Substitutions in a minibinder against a STAS/SEC14 domain-containing protein

The target is a STAS/SEC14 domain-containing protein from Erythrobacteraceae.

Target sequence: MQTLAPTFSVVPDLKRNEVFFTASGLWDAQVLADFSRELLARAKPFYSAGIKMRVLGDLTGFVTQTREIAEGIRLVVNESARLGVVRTAIVSDSKLAEMQYKRINDGINLEVFANRAEALAWLRSA

Starting binder: SIDDKLAAAFTKALLNVLKIQKQLNEAQGAGSSKEKQDMLKAMLKAAKLRVRAVPDTMQYVFSKQYRKANGLPSPDDDN

Backbone model:
């Protein structure tokens, strides 16, 4: 059942130097802030040791966000390169989400995929 | 701890960006004066720089800790 209730999860894979997150529902500023705090906490084993990491974000249940939340998410992703994220793969079946998140900036390599298997294959190809 | 302080600083800076972005979006939608929109754009730019300052600080602090733990030169010595 798809709902507007905001959720997220963040799980590191210390063996593969990967961080997996999910995001669903309709977010407000506080949820984005809580998500960002969780990302920082779970990625700490990597950036505190200077280890480069790859990120997979699964946005399948993520509805269209307000402009300010979408820009805030873009800001968080853009700043992640400064902490050692070298690739970000986003899973989404939404064309609008694809348009909002498929950008190249400040050393981040981000691609959007319709399915998780394609995203993982690309994420791990380098 | 320093980790908690940096995470709180990032969260505070991010929330400020979201507030100003919402104000700018509202001003644009309302057709507010160019002067008001330009002021909000300048505030937004400054707010985003404050967000960036936290990862820069984290990168420096943790690089220093990592190098010390591994017997490597301090990042202060790279210059």
């Amino acid at each position: 059942m798809q709902t507007l209730a905001p959720t997220f999860s963040v799980v590191p894979d210390l063996k593969r130097n990967e961080v997996f997150f999910t995001a669903s529902g309709l977010w407000d500023a506080q949820v984005l802030a809580d998500f960002s705090r969780e990302l920082l906490a779970r990625a700490k084993p990597f950036y505190s040791a200077g280890i480069k990491m790859r990120v997979l974000g699964d946005l399948t249940g993520f509805v269209t966000q307000t402009r300010e939340i979408a820009e805030g998410i873009r800001l968080v992703v853009n700043e992640s390169a400064r902490l050692g994220v070298v690739r970000t793969a986003i899973v989404s079946d939404s064309k609008l989400a694809e348009m909002q998140y498929k950008r190249i900036n400040d050393g981040i390599n981000l691609e959007v995929f319709a399915n998780r298997a394609e995203a993982l294959a690309w994420l791990r190809s380098a | 701890s320093i980790d908690d302080k940096l995470a709180a600083a990032f969260t505070k800076a991010l929330l400020n960006v979201l507030k100003i972005q919402k104000q700018l979006n509202e001003a644009q939608g309302a057709g507010s004066s160019k002067e008001k929109q330009d002021m909000l754009k300048a505030m937004l730019k400054a707010a985003k720089l404050r967000v960036r300052a936290v990862p820069d600080t984290m990168q420096y602090v943790f690089s220093k800790q990592y190098r010390k733990a591994n017997g490597l030169p301090s990042p202060d010595d790279d210059n």

All structures and outcomes here are computed predictions, and none has been measured in an assay.

Step 1 is R52F, with the starting binder as the parent. In binder helix 2, R52 forms a salt bridge with target E79 and lies against the like-charged R82. Relative to the parent, R52F makes the predicted interaction weaker. F52 touches target L75 and E79 but cannot pair with the acid, which probably costs more than the new nonpolar contact returns. The parent stays.

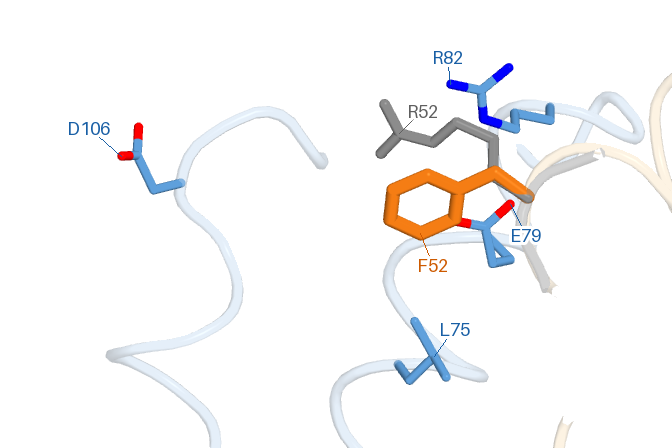
R52F near target L75, E79 and R82, with the old side chain gray, the new one orange and target residues blue. The close-ups each come from a single predicted structure, whose polar contacts are dashed; some don't hold up in repeat predictions, and the text doesn't count them.

Step 2 is L18K. In binder helix 1, L18 rests against target A29 and L32. Were the binder to take on L18K, the expected result would be a large loss of binding. The variant cannot be placed reliably on the target, so its contacts are unknown. A charge on this nonpolar patch is the likely problem, and L18 is kept.

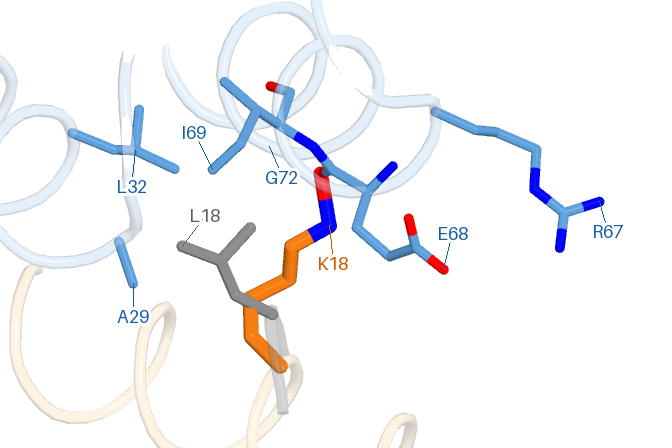
L18K near target A29, L32, E68 and G72.

Step 3 is L14F. One turn back along helix 1, binder L14 touches target L32 and V76. The variant's modelled grip on the target is tighter than before. F14 keeps those partners and adds A33, S36 and L75, so the ring may fill the space between the target helices more fully in this parent. Among other shifts, binder T11 gains a hydrogen bond to target R37. L14F is carried forward.

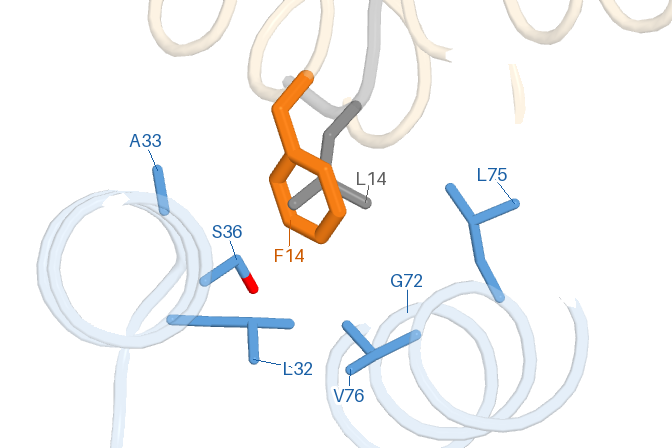
L14F among target L32, A33, S36, L75 and V76.

Step 4 is L72I. Binder L72 lies in a loop and has no lasting contact with the target. Relative to the parent, the predicted interaction is neither clearly stronger nor weaker. I72 also stays off the target, which probably explains why this mild exchange matters little. It is not adopted.

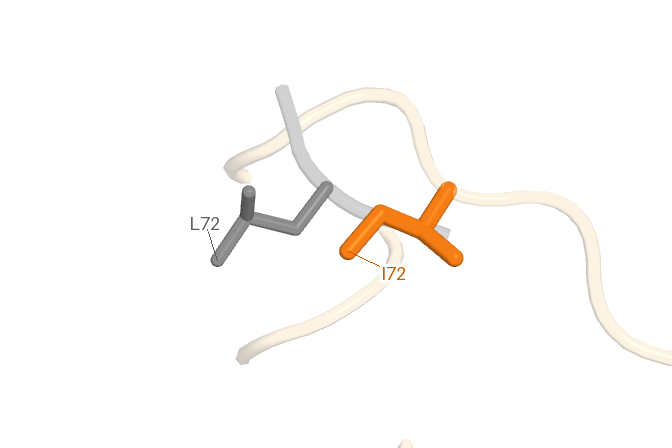
L72I, with no target residue close enough to be drawn.

Step 5 is S63G. Binder S63, in helix 2, makes no consistent target contact. With S63G, the computed result is an improvement in binding. G63 only grazes target S48, while binder F62 moves from target A49 to K44 and binder Y66 picks up A49. Removing the side chain may let these aromatic neighbours settle differently, though the contacts do not establish the cause. S63G joins the parent.

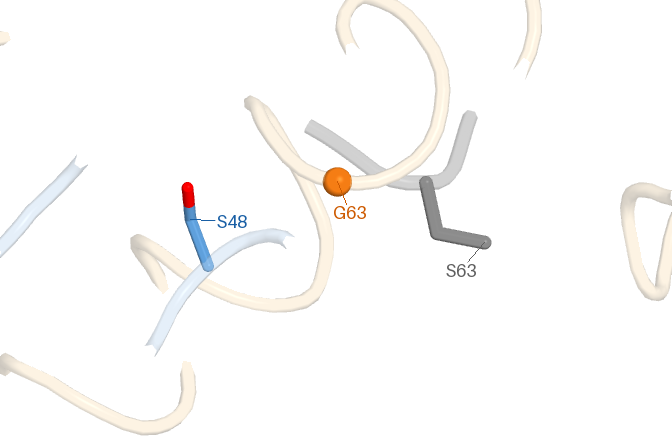
S63G beside target S48.

Step 6 is Q21M+Y66R+R67Y. Binder Q21, in helix 1, touches target E71. In helix 2, binder Y66 touches target A49, and the binder's R67 skims target S48. The variant's predicted grip is far looser than before. No dependable bound arrangement emerges, so contacts cannot explain the loss, and no single substitution can be blamed. All three are dropped.

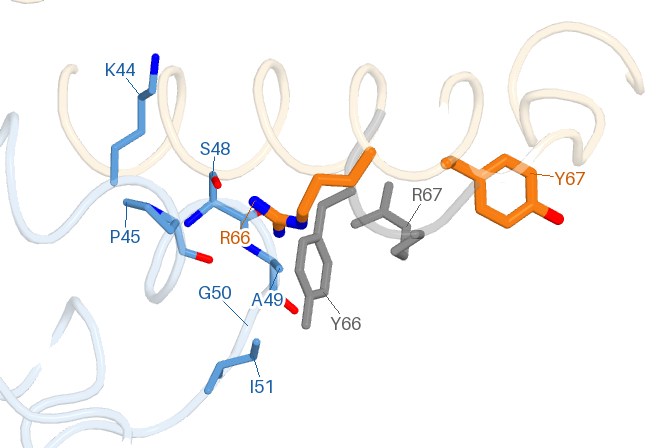
Y66R and R67Y, with the variant laid onto the parent's pose, near target K44, S48 and A49.

Step 7 is Q59M. In binder helix 2, Q59 lies against target Y47 and S48 and hydrogen bonds to the Y47 backbone. Relative to the parent, Q59M makes the modelled interaction far stronger. M59 gives up the hydrogen bond, keeps target Y47 and reaches R82 and L83, while binder F62 also gains contact with Y47. A flexible nonpolar chain probably suits the surface formed by Y47 and L83 better than an amide, which is costly to remove from water. Q59M is carried forward.

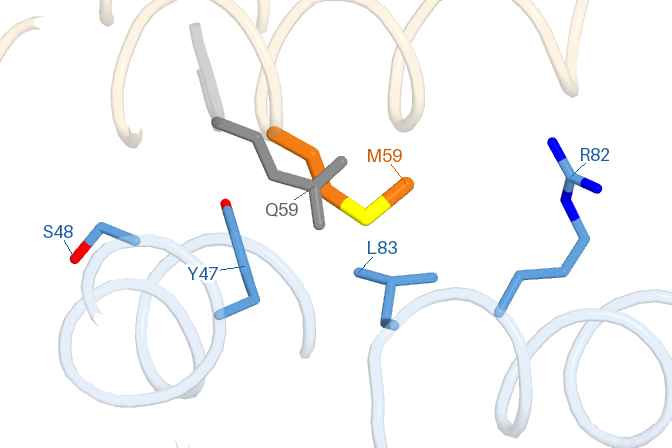
Q59M near target Y47, S48, R82 and L83.

Step 8 is A7F+P55L+F62W. Binder A7, in helix 1, touches target R37. In helix 2, binder P55 meets target L40, and binder F62 meets target K44 and Y47. Were the binder to take on all three, the expected result would be an improvement in binding. F7 covers target R37 and A41, L55 reaches L40, E79 and L83, and W62 spans L40, K44, Y47 and S48. Binder Q65 gains a hydrogen bond to target K44. Larger side chains plausibly bury more surface, and losing a proline may steady the helix, but the credit cannot be divided. All three enter the parent.

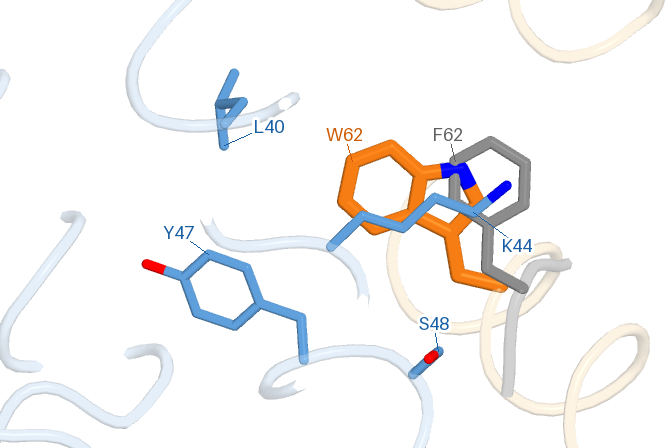
F62W against target L40, K44, Y47 and S48.

Step 9 is Y66W. Binder Y66 now lies against target S48 and A49. The variant's computed grip is about as tight as before. W66 has the same partners, suggesting that a larger ring finds little more to cover at this edge of the site. The parent keeps Y66.

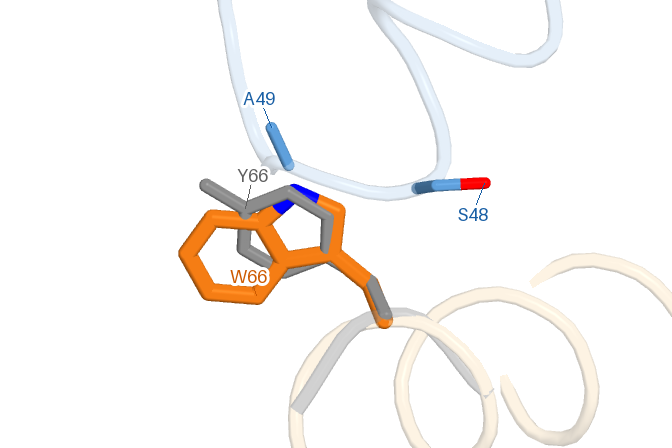
Y66W beside target S48 and A49.

Step 10 is F14L, which restores the starting residue. Binder F14 currently touches target L32, A33, G72, L75 and V76. Relative to the parent, F14L leaves the predicted interaction about the same. L14 retains only target A33, so the contacts alone do not explain the result. The substitutions adopted since step 3 may have made the interface less dependent on this ring. F14 remains in the parent.

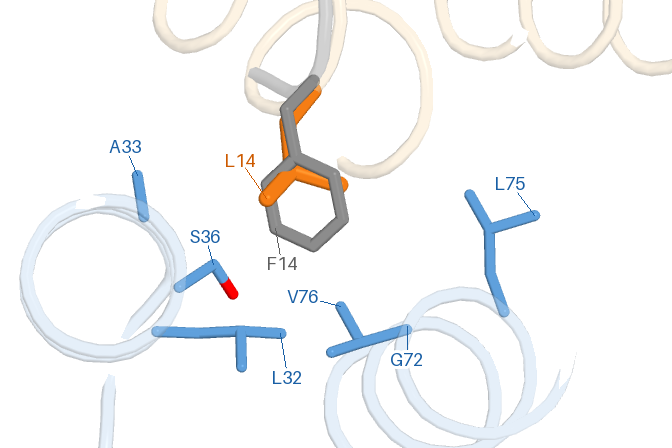
F14L among target L32, A33, G72, L75 and V76.

Step 11 is F10I+L18F+L55F. Binder F10, in helix 1, touches target S36 and L40. Binder L18 meets target A29 and L32, and binder L55 meets target L40, E79 and L83. With these substitutions, the modelled result is a loss of binding. I10 keeps only target L40, while F18 adds A33 and G72, and F55 adds Y47 and S80. Binder F14, however, loses target L32, A33 and G72. The new rings may crowd existing packing, or the ring at position 10 may be missed, and this variant cannot separate the two. The set is dropped.

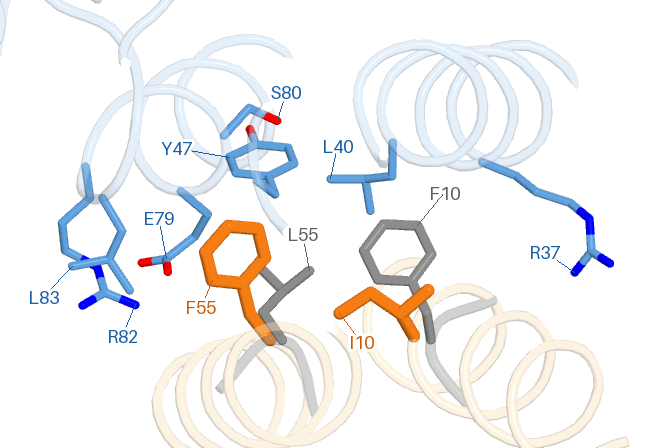
L55F and F10I near target L40, Y47, E79, S80 and L83.

Step 12 is F14Y+N25E+G63W. Binder F14 sits among target L32, A33, G72, L75 and V76. Further along helix 1, binder N25 hydrogen bonds to target R67, while binder G63 brushes target S48. The variant's predicted grip is looser than before. Y14 keeps the ring's partners, adds target S36 and hydrogen bonds to the G72 backbone. E25 still touches target R67 but bonds to the E68 backbone instead, and W63 hardly reaches S48. Burying a hydroxyl, losing the R67 bond or adding bulk at position 63 could each be responsible. None is kept.

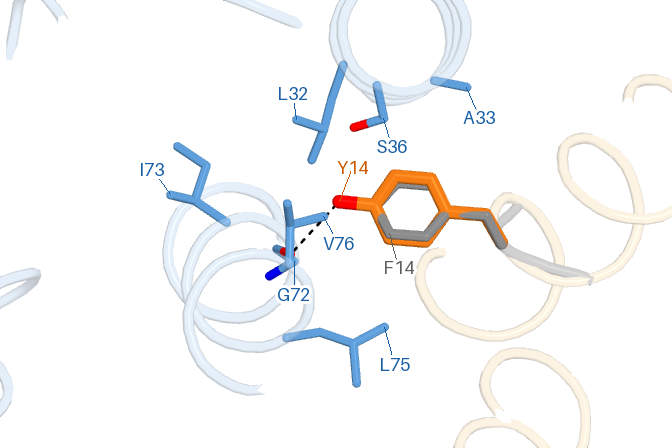
F14Y among target L32, A33, S36, G72, L75 and V76.

Step 13 is A8E+N25P+R52E. Binder A8, in helix 1, grazes target R37, binder N25 bonds to target R67, and binder R52 pairs with target E79. Relative to the parent, the combination makes the computed interaction weaker. E8 remains marginal. P25 leaves the target, and binder Q28 also loses its hydrogen bond to target R67, perhaps because proline distorts the helix. E52 forms a salt bridge with target R82 but lies near E79, so reversing the charge still leaves a like charge nearby. The individual costs are unresolved, and the parent stays.

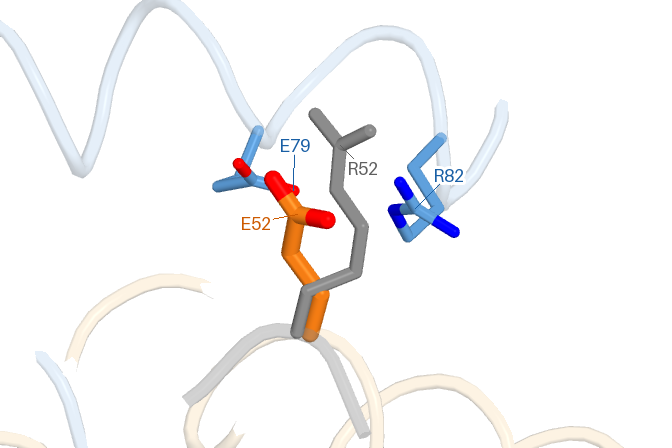
R52E beside target E79 and R82.

Step 14 is T11S. In helix 1, binder T11 makes only glancing contact with target A33 and R37. Were the binder to take on T11S, essentially no change in binding would be expected. S11 still skims target R37, and the lost methyl group seems to contribute little. T11 is retained.

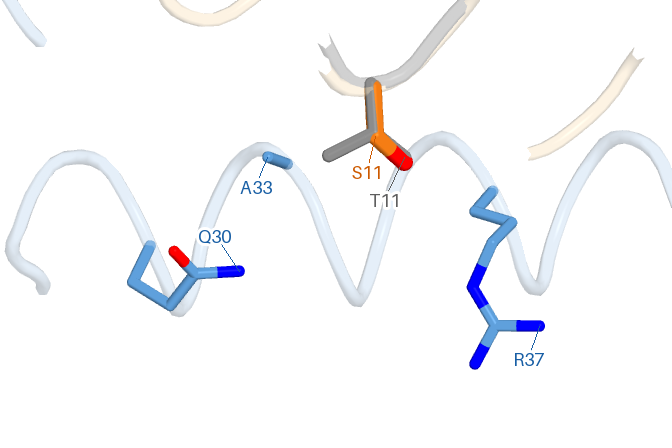
T11S near target Q30, A33 and R37.

Step 15 is D56L. In helix 2, binder D56 forms a salt bridge with target R82. The variant's modelled grip is not appreciably tighter or looser than before. L56 loses the bridge and just reaches target L83. The charge pair may be worth little, as is common where water competes, or the light nonpolar contact may offset its loss. D56 stays.

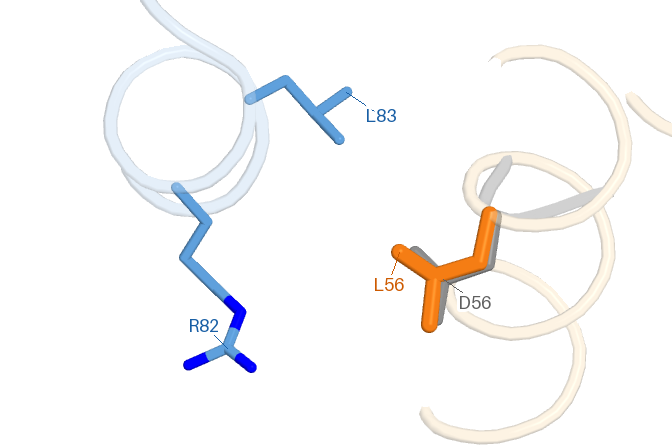
D56L beside target R82 and L83.

Step 16 is F10M+F14W+L15N, all in binder helix 1. F10 touches target S36 and L40, F14 sits among target L32, A33, G72, L75 and V76, and L15 covers target A29, Q30 and A33. Relative to the parent, the set makes the predicted interaction far weaker. M10 keeps only L40, W14 exchanges A33 for S36, and N15 has just a faint contact with A33. The helix's nonpolar face probably fits less well, although no substitution is isolated as the cause. The parent is unchanged.

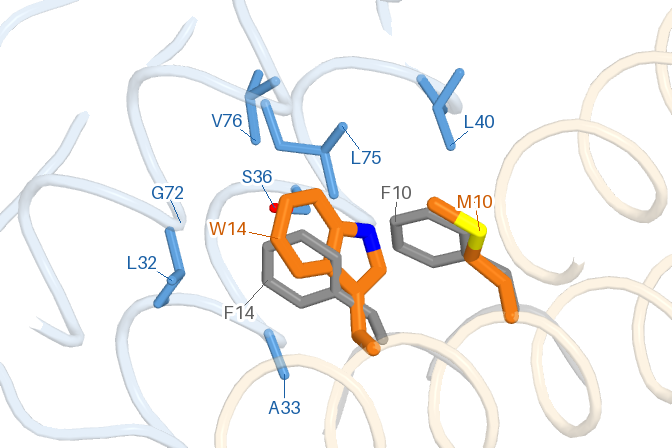
F14W and F10M near target L32, S36, L40, G72, L75 and V76.

Step 17 is Y66F. Binder Y66 rests on target S48 and A49. With Y66F, the computed result is no real change in binding. F66 touches the same residues, so the hydroxyl appears dispensable. The parent keeps Y66.

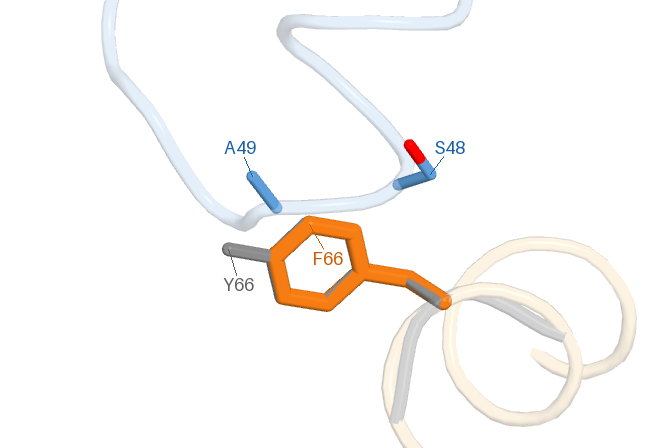
Y66F beside target S48 and A49.

The best design overall is the parent formed at step 8. It carries A7F+L14F+P55L+Q59M+F62W+S63G, has a confidently modelled interface and is predicted to bind far better than the starting binder.

Final binder: SIDDKLFAAFTKAFLNVLKIQKQLNEAQGAGSSKEKQDMLKAMLKAAKLRVRAVLDTMMYVWGKQYRKANGLPSPDDDN

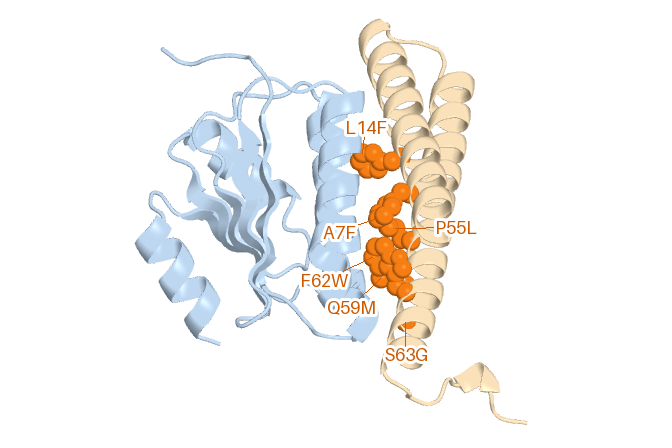
The whole final complex, with the target pale blue, the binder pale orange and side chains that differ from the start as orange spheres.

The predictions favor a binder that lays the nonpolar faces of two helices across target L32, A33, L40, Y47, L75, V76 and L83. On binder helix 2, the clearest preference is methionine over glutamine at 59, facing target Y47 and L83. Glycine at 63 also helps, perhaps indirectly, while binder F7, L55 and W62 are supported only as a group. On binder helix 1, the favored face has F10, L15 and L18, with phenylalanine at 14, although leucine serves about as well there in the final background.

Around this core, the predictions favor keeping binder R52 opposite target E79 and, less certainly, binder N25 and Q28 as hydrogen bond partners for target R67. Binder position 66 accepts tyrosine, phenylalanine or tryptophan, and T11S, D56L and L72I make little difference. The predictions disfavor lysine at binder position 18 and phenylalanine at 52. On evidence from combined substitutions only, they also caution against a polar residue at 15, proline at 25, giving up the ring at 10, enlarging the side chains at 14, 18 and 55, and the set Q21M+Y66R+R67Y.